Researcher: The target is a VRR-NUC domain-containing protein.

Target sequence: MKLTLQHCMDRTHELGIPVYGDMKWRGKCKVEDADLASFFAWARRNYPQYEMLIFHPENEMPTNGGASFAYHTKSKNKGRLDGLADVICLPVKLGCPAFVMELKRLDFGKSCAGQKRQQAYMRQLMCLKSQIEHGAFACVCLGLDNAKQAFTEYVEKYG

Starting minibinder: MVITIGKNRLFELYVDEEGRLRVRLRPAARRRLSREQREALRRFAETLNVGENREVFRRAARRARRRS

Predicted complex (target, then binder):
């Protein structure tokens, strides 16, 4: 079946996965990697108790910003494991949920442009749904400000 | 251990030869994480070994063995 952007948005709602942001908003916005880096810097500065518990699961060494295109192309060609969330934060105690966040651009249409990204997104949704079923605070966040809001809510509730 | 998925100073997430996502604690983890946090990490990793993700990990493990 051919996927569409609308199908991705509809499926997110159907699965009951929380979204921070407006999936229909379109416009100029930062790329995901820029927002991800800013999110980690902000989280570690504002919540130092989570500095050792919050991480980005990825298979490659982070660049220091100079080789983003080559890094993205290489990761894409390796068949990235799209089931893993962009941000994971472990709970501070065993009875509290983990924080699991998929970070997309503020313009969701740019994050899920085309069949391959839409297919990967559908797999990410199944992982997020499984995480919710196992008790995680799991969500999709569109852009940096929405990611900050989601993590702030998590820390206020369980921190 | 076949493919490293992610790591930090405390732990490494990897896919083993059987295609399971595993966690390995680095030496600093015993000093920096409580027993409860280490258990939470292991339990979290188990929640990733279901459904479509399981098959993705299995394919990745098979491809890595072919290259070695």
């Amino acid at each position: 079946m051919k996927l569409t952007l609308q199908h991705c948005m509809d499926r997110t709602h159907e699965l009951g996965i929380p979204v921070y942001g407006d999936m229909k908003w379109r416009g100029k916005c930062k790329v995901e990697d820029a927002d991800l880096a800013s999110f980690f810097a902000w989280a570690r500065r504002n919540y130092p108790q989570y500095e050792m518990l919050i991480f980005h699961p990825e298979n490659e060494m982070p660049t220091n910003g100079g080789a983003s295109f080559a890094y993205h192309t290489k990761s894409k060609n390796k068949g990235r494991l799209d089931g893993l969330a962009d941000v994971i934060c472990l709970p501070v105690k065993l009875g509290c949920p983990a924080f699991v966040m998929e970070l997309k651009r503020l313009d969701f249409g740019k994050s899920c442009a085309g069949q391959k990204r839409q297919q990967a997104y559908m797999r990410q949704l199944m992982c997020l749904k499984s995480q919710i079923e196992h008790g995680a605070f799991a969500c999709v966040c569109l852009g940096l400000d929405n990611a900050k809001q989601a993590f702030t809510e998590y820390v206020e509730k369980y921190g | 251990m076949v493919i490293t998925i992610g790591k930090n100073r405390l732990f490494e997430l990897y896919v083993d030869e059987e295609g399971r996502l595993r966690v390995r604690l680095r030496p600093a983890a015993r000093r920096r994480l409580s027993r409860e946090q280490r258990e939470a990490l292991r339990r979290f990793a188990e929640t990733l070994n279901v459904g479509e993700n399981r098959e993705v990990f299995r394919r990745a493990a098979r491809r890595a063995r072919r290259r070695s």

Modeller: Every structure here, and every gain, loss or tie, is a computational estimate rather than a measurement.

Researcher: Would swapping the binder's phenylalanine 11 to isoleucine and leucine 21 to tryptophan be expected to raise or lower binding?

Modeller: Lower it, most likely. Phe11, on the second strand, lies against the target's Phe55 and Leu90, while Leu21, on the third, makes no lasting contact. The variant has no reliable placement. Losing the ring or accommodating bulky tryptophan could be responsible.

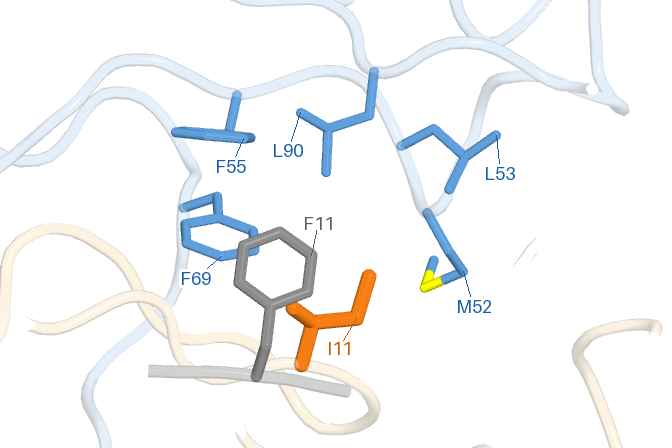
Phenylalanine 11 to isoleucine near the target's Phe55 and Leu90, with the old side chain gray, the new orange and target residues blue. Throughout, dashed lines are the polar contacts of just the one model drawn; some don't hold up in repeat predictions, and the text doesn't count them.

Researcher: Where do isoleucine 3 to glutamate and glutamate 36 to arginine leave predicted binding?

Modeller: Behind the starting design. Ile3, on the first strand, grazes the target's Asn59, and Glu36, on the second helix, rests on its Leu94. No dependable pose emerges, though arginine might be unwelcome near the target's positive Lys93.

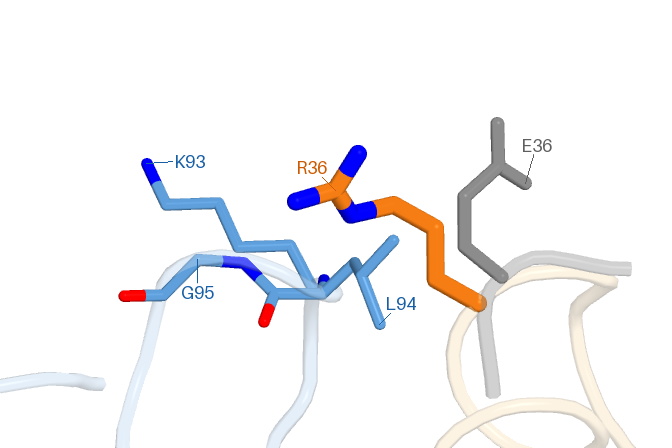
Glutamate 36 to arginine, overlaid on the earlier pose near the target's Lys93 and Leu94.

Researcher: Would leucine 33 to valine and leucine 48 to valine likely compromise the binder's hold?

Modeller: Yes, probably. Leu33, in a loop, only brushes the target's Leu53, as Leu48 on the second helix does its Gln131. The variant's position is uncertain. Such light contacts explain little, but valine is shorter and less suited to helices.

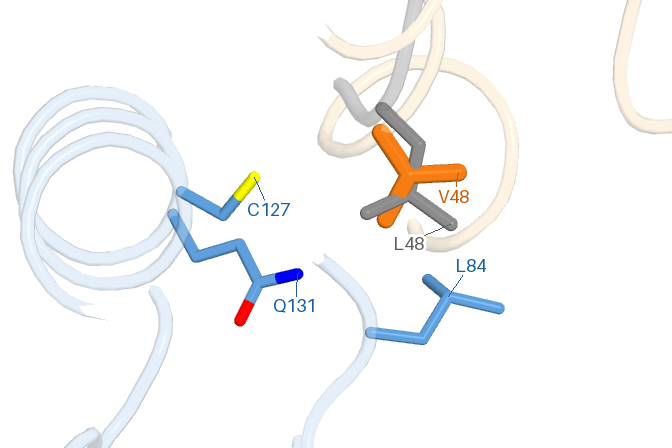
Leucine 48 to valine near the target's Leu84, Cys127 and Gln131.

Researcher: What is expected from glycine 6 to phenylalanine with leucine 21 to methionine?

Modeller: Stronger predicted binding, making this the current lead. Gly6, on the first strand, hardly reaches the target's Glu58, whereas Phe6 meets its Phe55, plausibly burying more nonpolar surface. Met21 grazes the target's Leu84. The binder also shifts, and its Phe44 leaves the target's Val100, so neither swap earns sole credit.

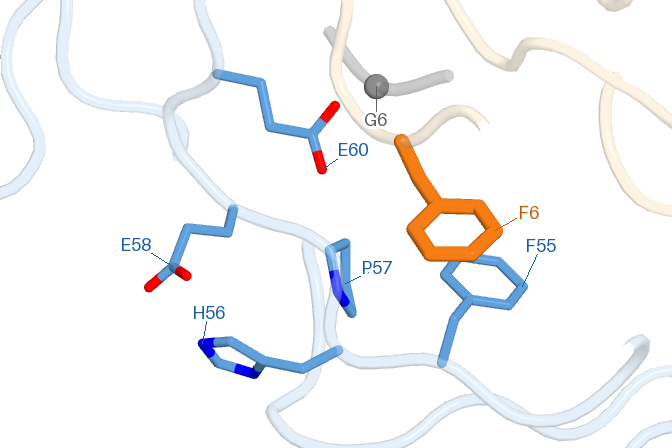
Glycine 6 to phenylalanine near the target's Phe55 and Glu58.

Researcher: Where does the step with glutamate 36 to aspartate and valine 50 to glycine stand?

Modeller: Ahead in predicted binding, so both swaps are kept. Asp36 retains the negative charge and the contact with the target's Leu94. Gly50 gives up valine's contact with the target's His134, but a more flexible loop may allow the accompanying shift in pose.

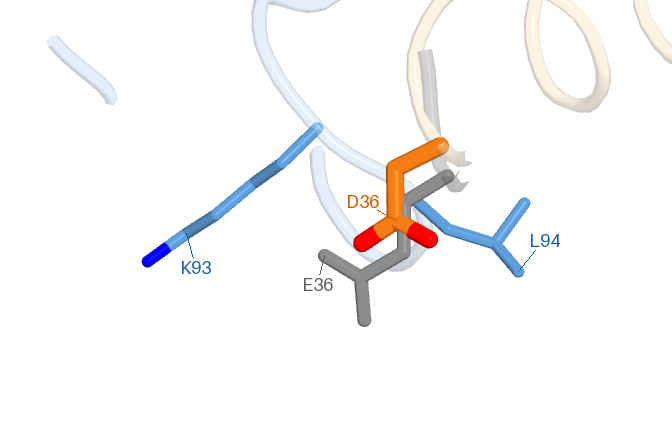
Glutamate 36 to aspartate beside the target's Lys93 and Leu94.

Researcher: Would glutamine 37 to arginine and leucine 41 to lysine likely weaken the hold?

Modeller: Yes, severely, by prediction. On the second helix, Gln37 sits against the target's Val92 and Leu41 against its Leu90. The variant finds no convincing pose, perhaps because burying charges on this greasy patch is costly.

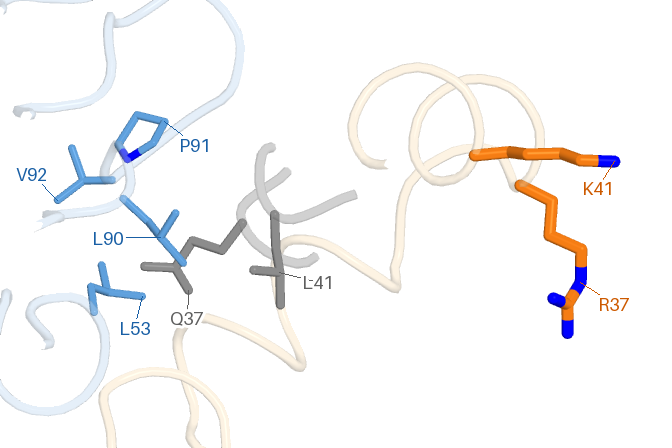
Glutamine 37 to arginine and leucine 41 to lysine, overlaid on the earlier pose near the target's Leu90 and Val92.

Researcher: Should lysine 7 to arginine with leucine 10 to lysine raise or lower binding?

Modeller: Lower it, most likely. Position 7, on the first strand, stays clear of the target either way. Lys10, in the following loop, still meets the target's Met52, but a charged residue may partner methionine less well than leucine does.

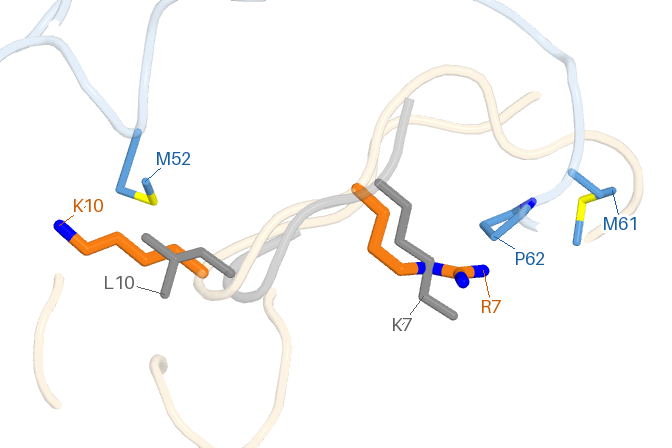
Lysine 7 to arginine and leucine 10 to lysine near the target's Met52 and Met61.

Researcher: How do leucine 13 to valine and phenylalanine 57 to methionine compare with the current lead?

Modeller: Far behind in predicted binding. On the second strand, Val13 scarcely reaches the target's Phe55, which Leu13 covers. On the third helix, Met57 keeps the target's Leu84 but loses its Leu81, and the pose moves. Thinner nonpolar packing at either site could contribute.

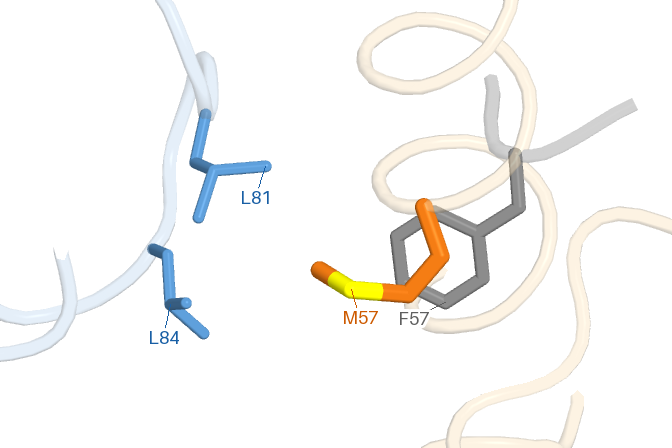
Phenylalanine 57 to methionine beside the target's Leu81 and Leu84.

Researcher: Would lysine 7 to tyrosine and glutamine 37 to tyrosine likely loosen the hold?

Modeller: Yes, probably. Tyr7 finds no steady partner. Tyr37 trades contact with the target's Val92 for a hydrogen bond to its Pro91 backbone, and in the shifted pose the binder's Ile5 gains the target's Asn59. These contacts don't explain the decline.

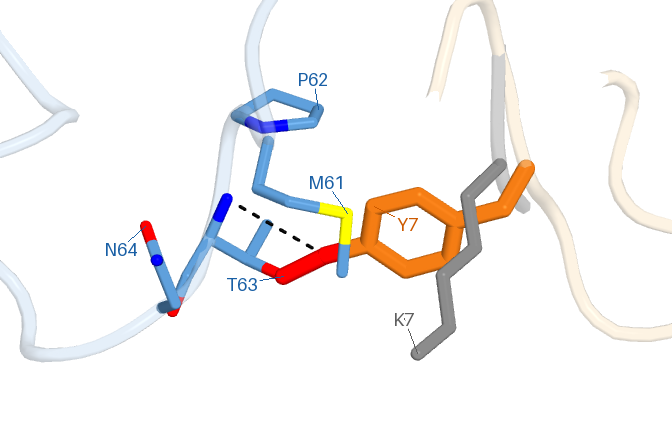
Lysine 7 to tyrosine near the target's Met61, Pro62 and Thr63.

Researcher: Which way would glutamate 52 to proline and alanine 60 to leucine be expected to move binding?

Modeller: Neither; it likely stays about the same, and the current lead stands. Both third-helix positions gain contact as the pose shifts: Pro52 reaches the target's Met126 and Cys127, and Leu60 settles on its Leu81, which alanine only skims. Added contact evidently guarantees no gain.

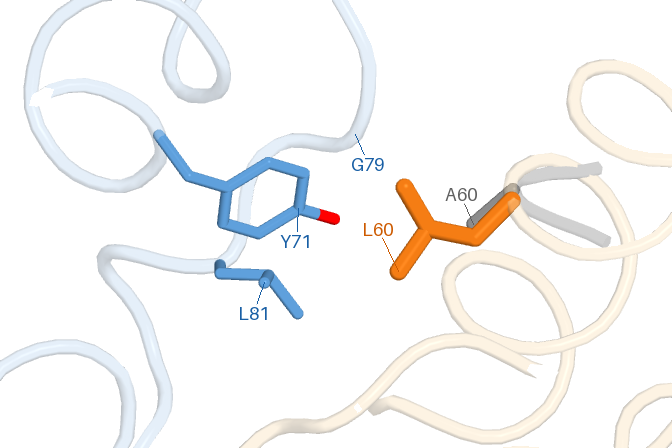
Alanine 60 to leucine near the target's Tyr71 and Leu81, with the old binder overlaid on the new pose.

Researcher: Where does leucine 41 to isoleucine with phenylalanine 57 to leucine stand?

Modeller: Ahead in predicted binding, and it becomes the current lead. Ile41 stays on the target's Leu90, while Leu57 loses its Leu84 and only grazes its Leu81. But the binder shifts: Ala40 gains the target's Lys93 and Leu94, and Phe44 regains its Val100. A better-seated second helix may outweigh the lost packing.

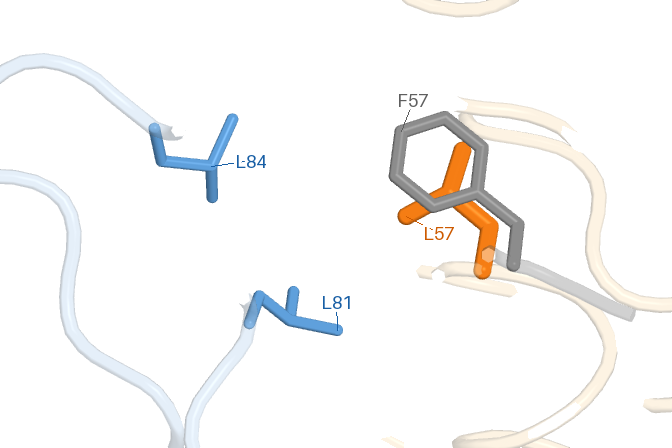
Phenylalanine 57 to leucine beside the target's Leu81 and Leu84.

Researcher: Would leucine 33 to methionine alone likely compromise the hold?

Modeller: Unlikely; it probably tightens, so this swap is carried forward. In the current lead, Leu33 has no steady contact, whereas Met33 just reaches the target's Leu53. Its longer, flexible side chain may help, though so faint a contact is a thin explanation.

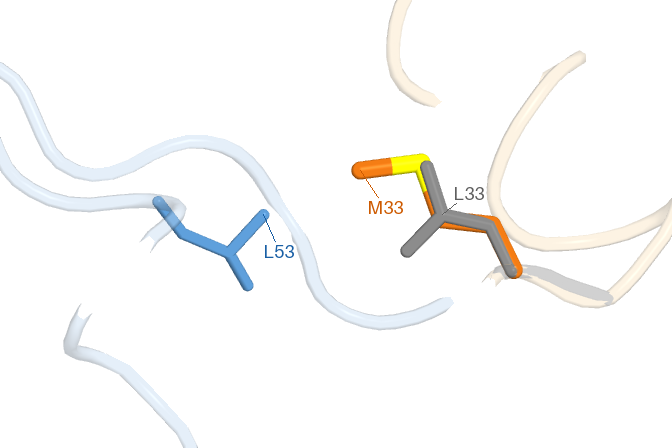
Leucine 33 to methionine near the target's Leu53.

Researcher: Would methionine 1 to phenylalanine be expected to raise or lower binding?

Modeller: Neither, most likely, so Met1 stays. This terminal position engages nothing either way. Elsewhere, the binder's Glu52 and Asn53 gain the target's Cys127, while Phe11 and Leu57 lose the target's Phe55 and Leu81 respectively, changes that may cancel.

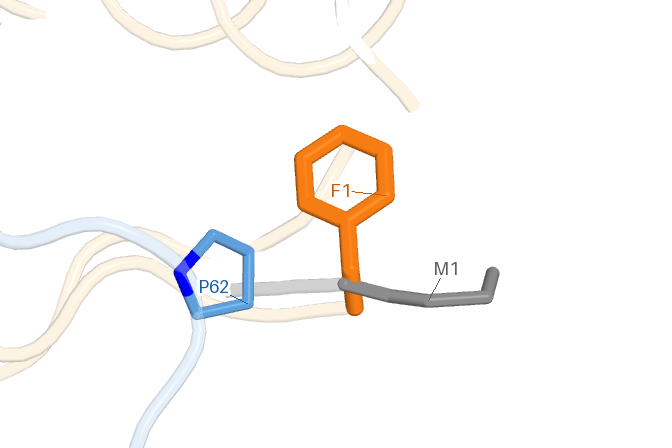
Methionine 1 to phenylalanine near the target's Pro62.

Researcher: Where does the step with phenylalanine 6 to glutamate and threonine 47 to serine fall?

Modeller: Behind in predicted binding. Glu6 still meets the target's Phe55, but a charge probably suits that ring poorly. Ser47, on the second helix, keeps threonine's hydrogen bond to the target's Gln131 and contact with its His134. That helix also loses contacts with the target's Pro91 and Leu94, so the cause is unclear.

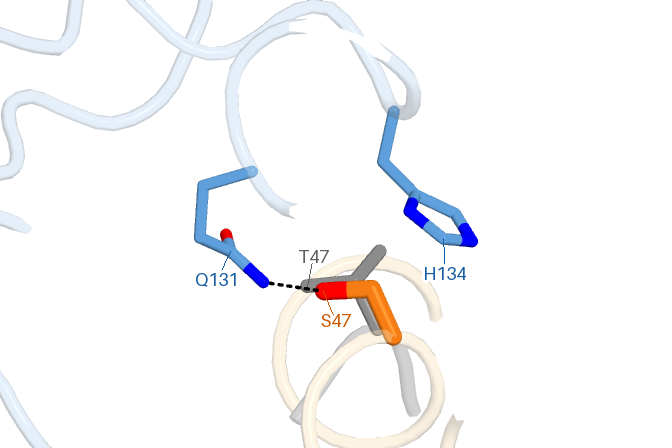
Threonine 47 to serine beside the target's Gln131 and His134.

Researcher: Would isoleucine 3 to asparagine likely weaken the hold?

Modeller: Yes, probably. Ile3 now rests against the target's Asn59, whereas Asn3 merely brushes its Gly79. Isoleucine also favors strands, so it may both supply contact and steady the binder's edge.

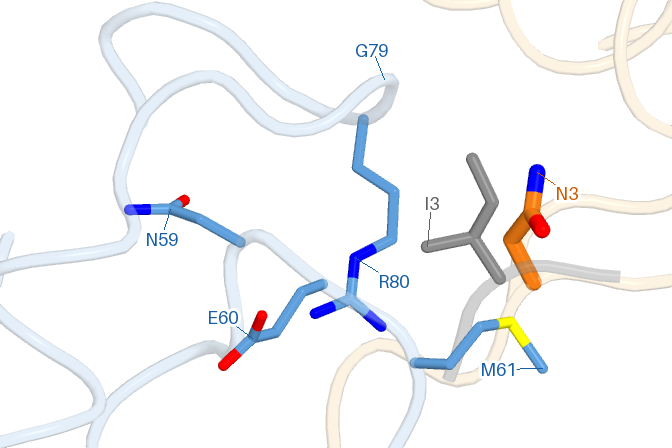
Isoleucine 3 to asparagine near the target's Asn59 and Gly79.

Researcher: What is expected when isoleucine 3 to asparagine comes with phenylalanine 44 to leucine?

Modeller: Much weaker predicted binding. Asn3 hardly meets the target's Asn59. Phe44, on the second helix, fills a pocket of the target's Ile88, Leu90, Pro91, Ala98 and Val100, while Leu44 keeps only Ile88 and Leu90. The binder's Asp36 and Ala40 lose contacts too. Since Asn3 alone costs less, the missing ring probably deepens the loss.

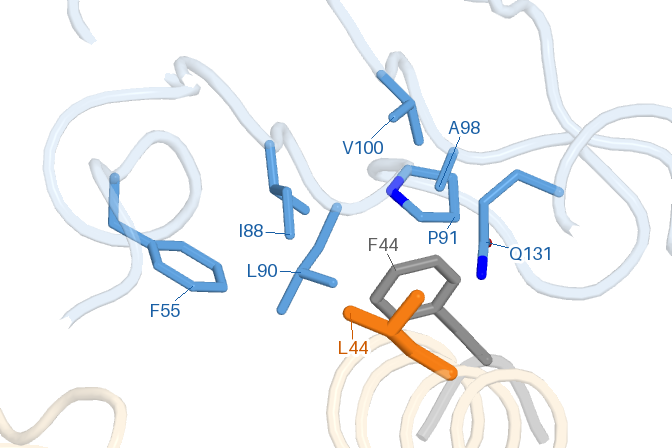
Phenylalanine 44 to leucine among the target's Ile88, Leu90, Pro91, Ala98 and Val100.

Researcher: Where do alanine 40 to phenylalanine and phenylalanine 44 to isoleucine stand?

Modeller: Far behind in predicted binding, with no trustworthy pose. Ala40 fits closely against the target's Pro91, Lys93 and Leu94, where a ring may clash, and Ile44 may underfill the neighboring pocket.

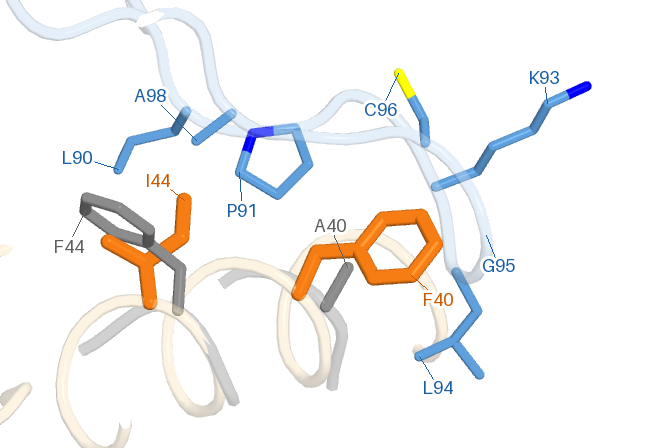
Alanine 40 to phenylalanine and phenylalanine 44 to isoleucine, overlaid on the earlier pose near the target's Pro91, Leu94 and Ala98.

Researcher: Which design is best overall?

Modeller: The one carrying Phe6, Met21, Met33, Asp36, Ile41, Gly50 and Leu57. It is predicted to bind far better than the start, with a confidently modelled interface.

Its sequence: MVITIFKNRLFELYVDEEGRMRVRLRPAARRRMSRDQREAIRRFAETLNGGENREVLRRAARRARRRS

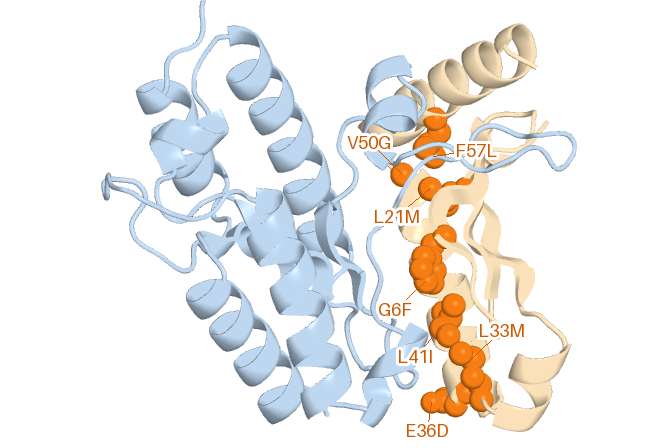
The final complex, with the target pale blue, the binder pale orange and side chains that differ from the start as orange spheres.

Researcher: What does this target want from a binder?

Modeller: The predictions favor nonpolar packing on both of its main patches. Along the target's stretch from Ile88 to Val100, they favor the binder's aromatic Phe44 in the pocket, small Ala40, aliphatic Ile41 and acidic Asp36 by Lys93 and Leu94. Around the target's Phe55 and Met52, they favor Phe6, Phe11, Leu13 and Leu10.

At the edges, the binder's Ile5 forms a backbone hydrogen bond with the target's Glu58, Thr47 bonds to the target's Gln131, and Ile3, Met33 and Leu57 add nonpolar side chains.

The predictions discourage charges on the greasy patches, bulk at binder position 40, smaller residues at 13 or 44, and polar ones at 3. Most of those lessons come from paired swaps; only the preferences for Met33 over leucine and Ile3 over asparagine rest on single ones.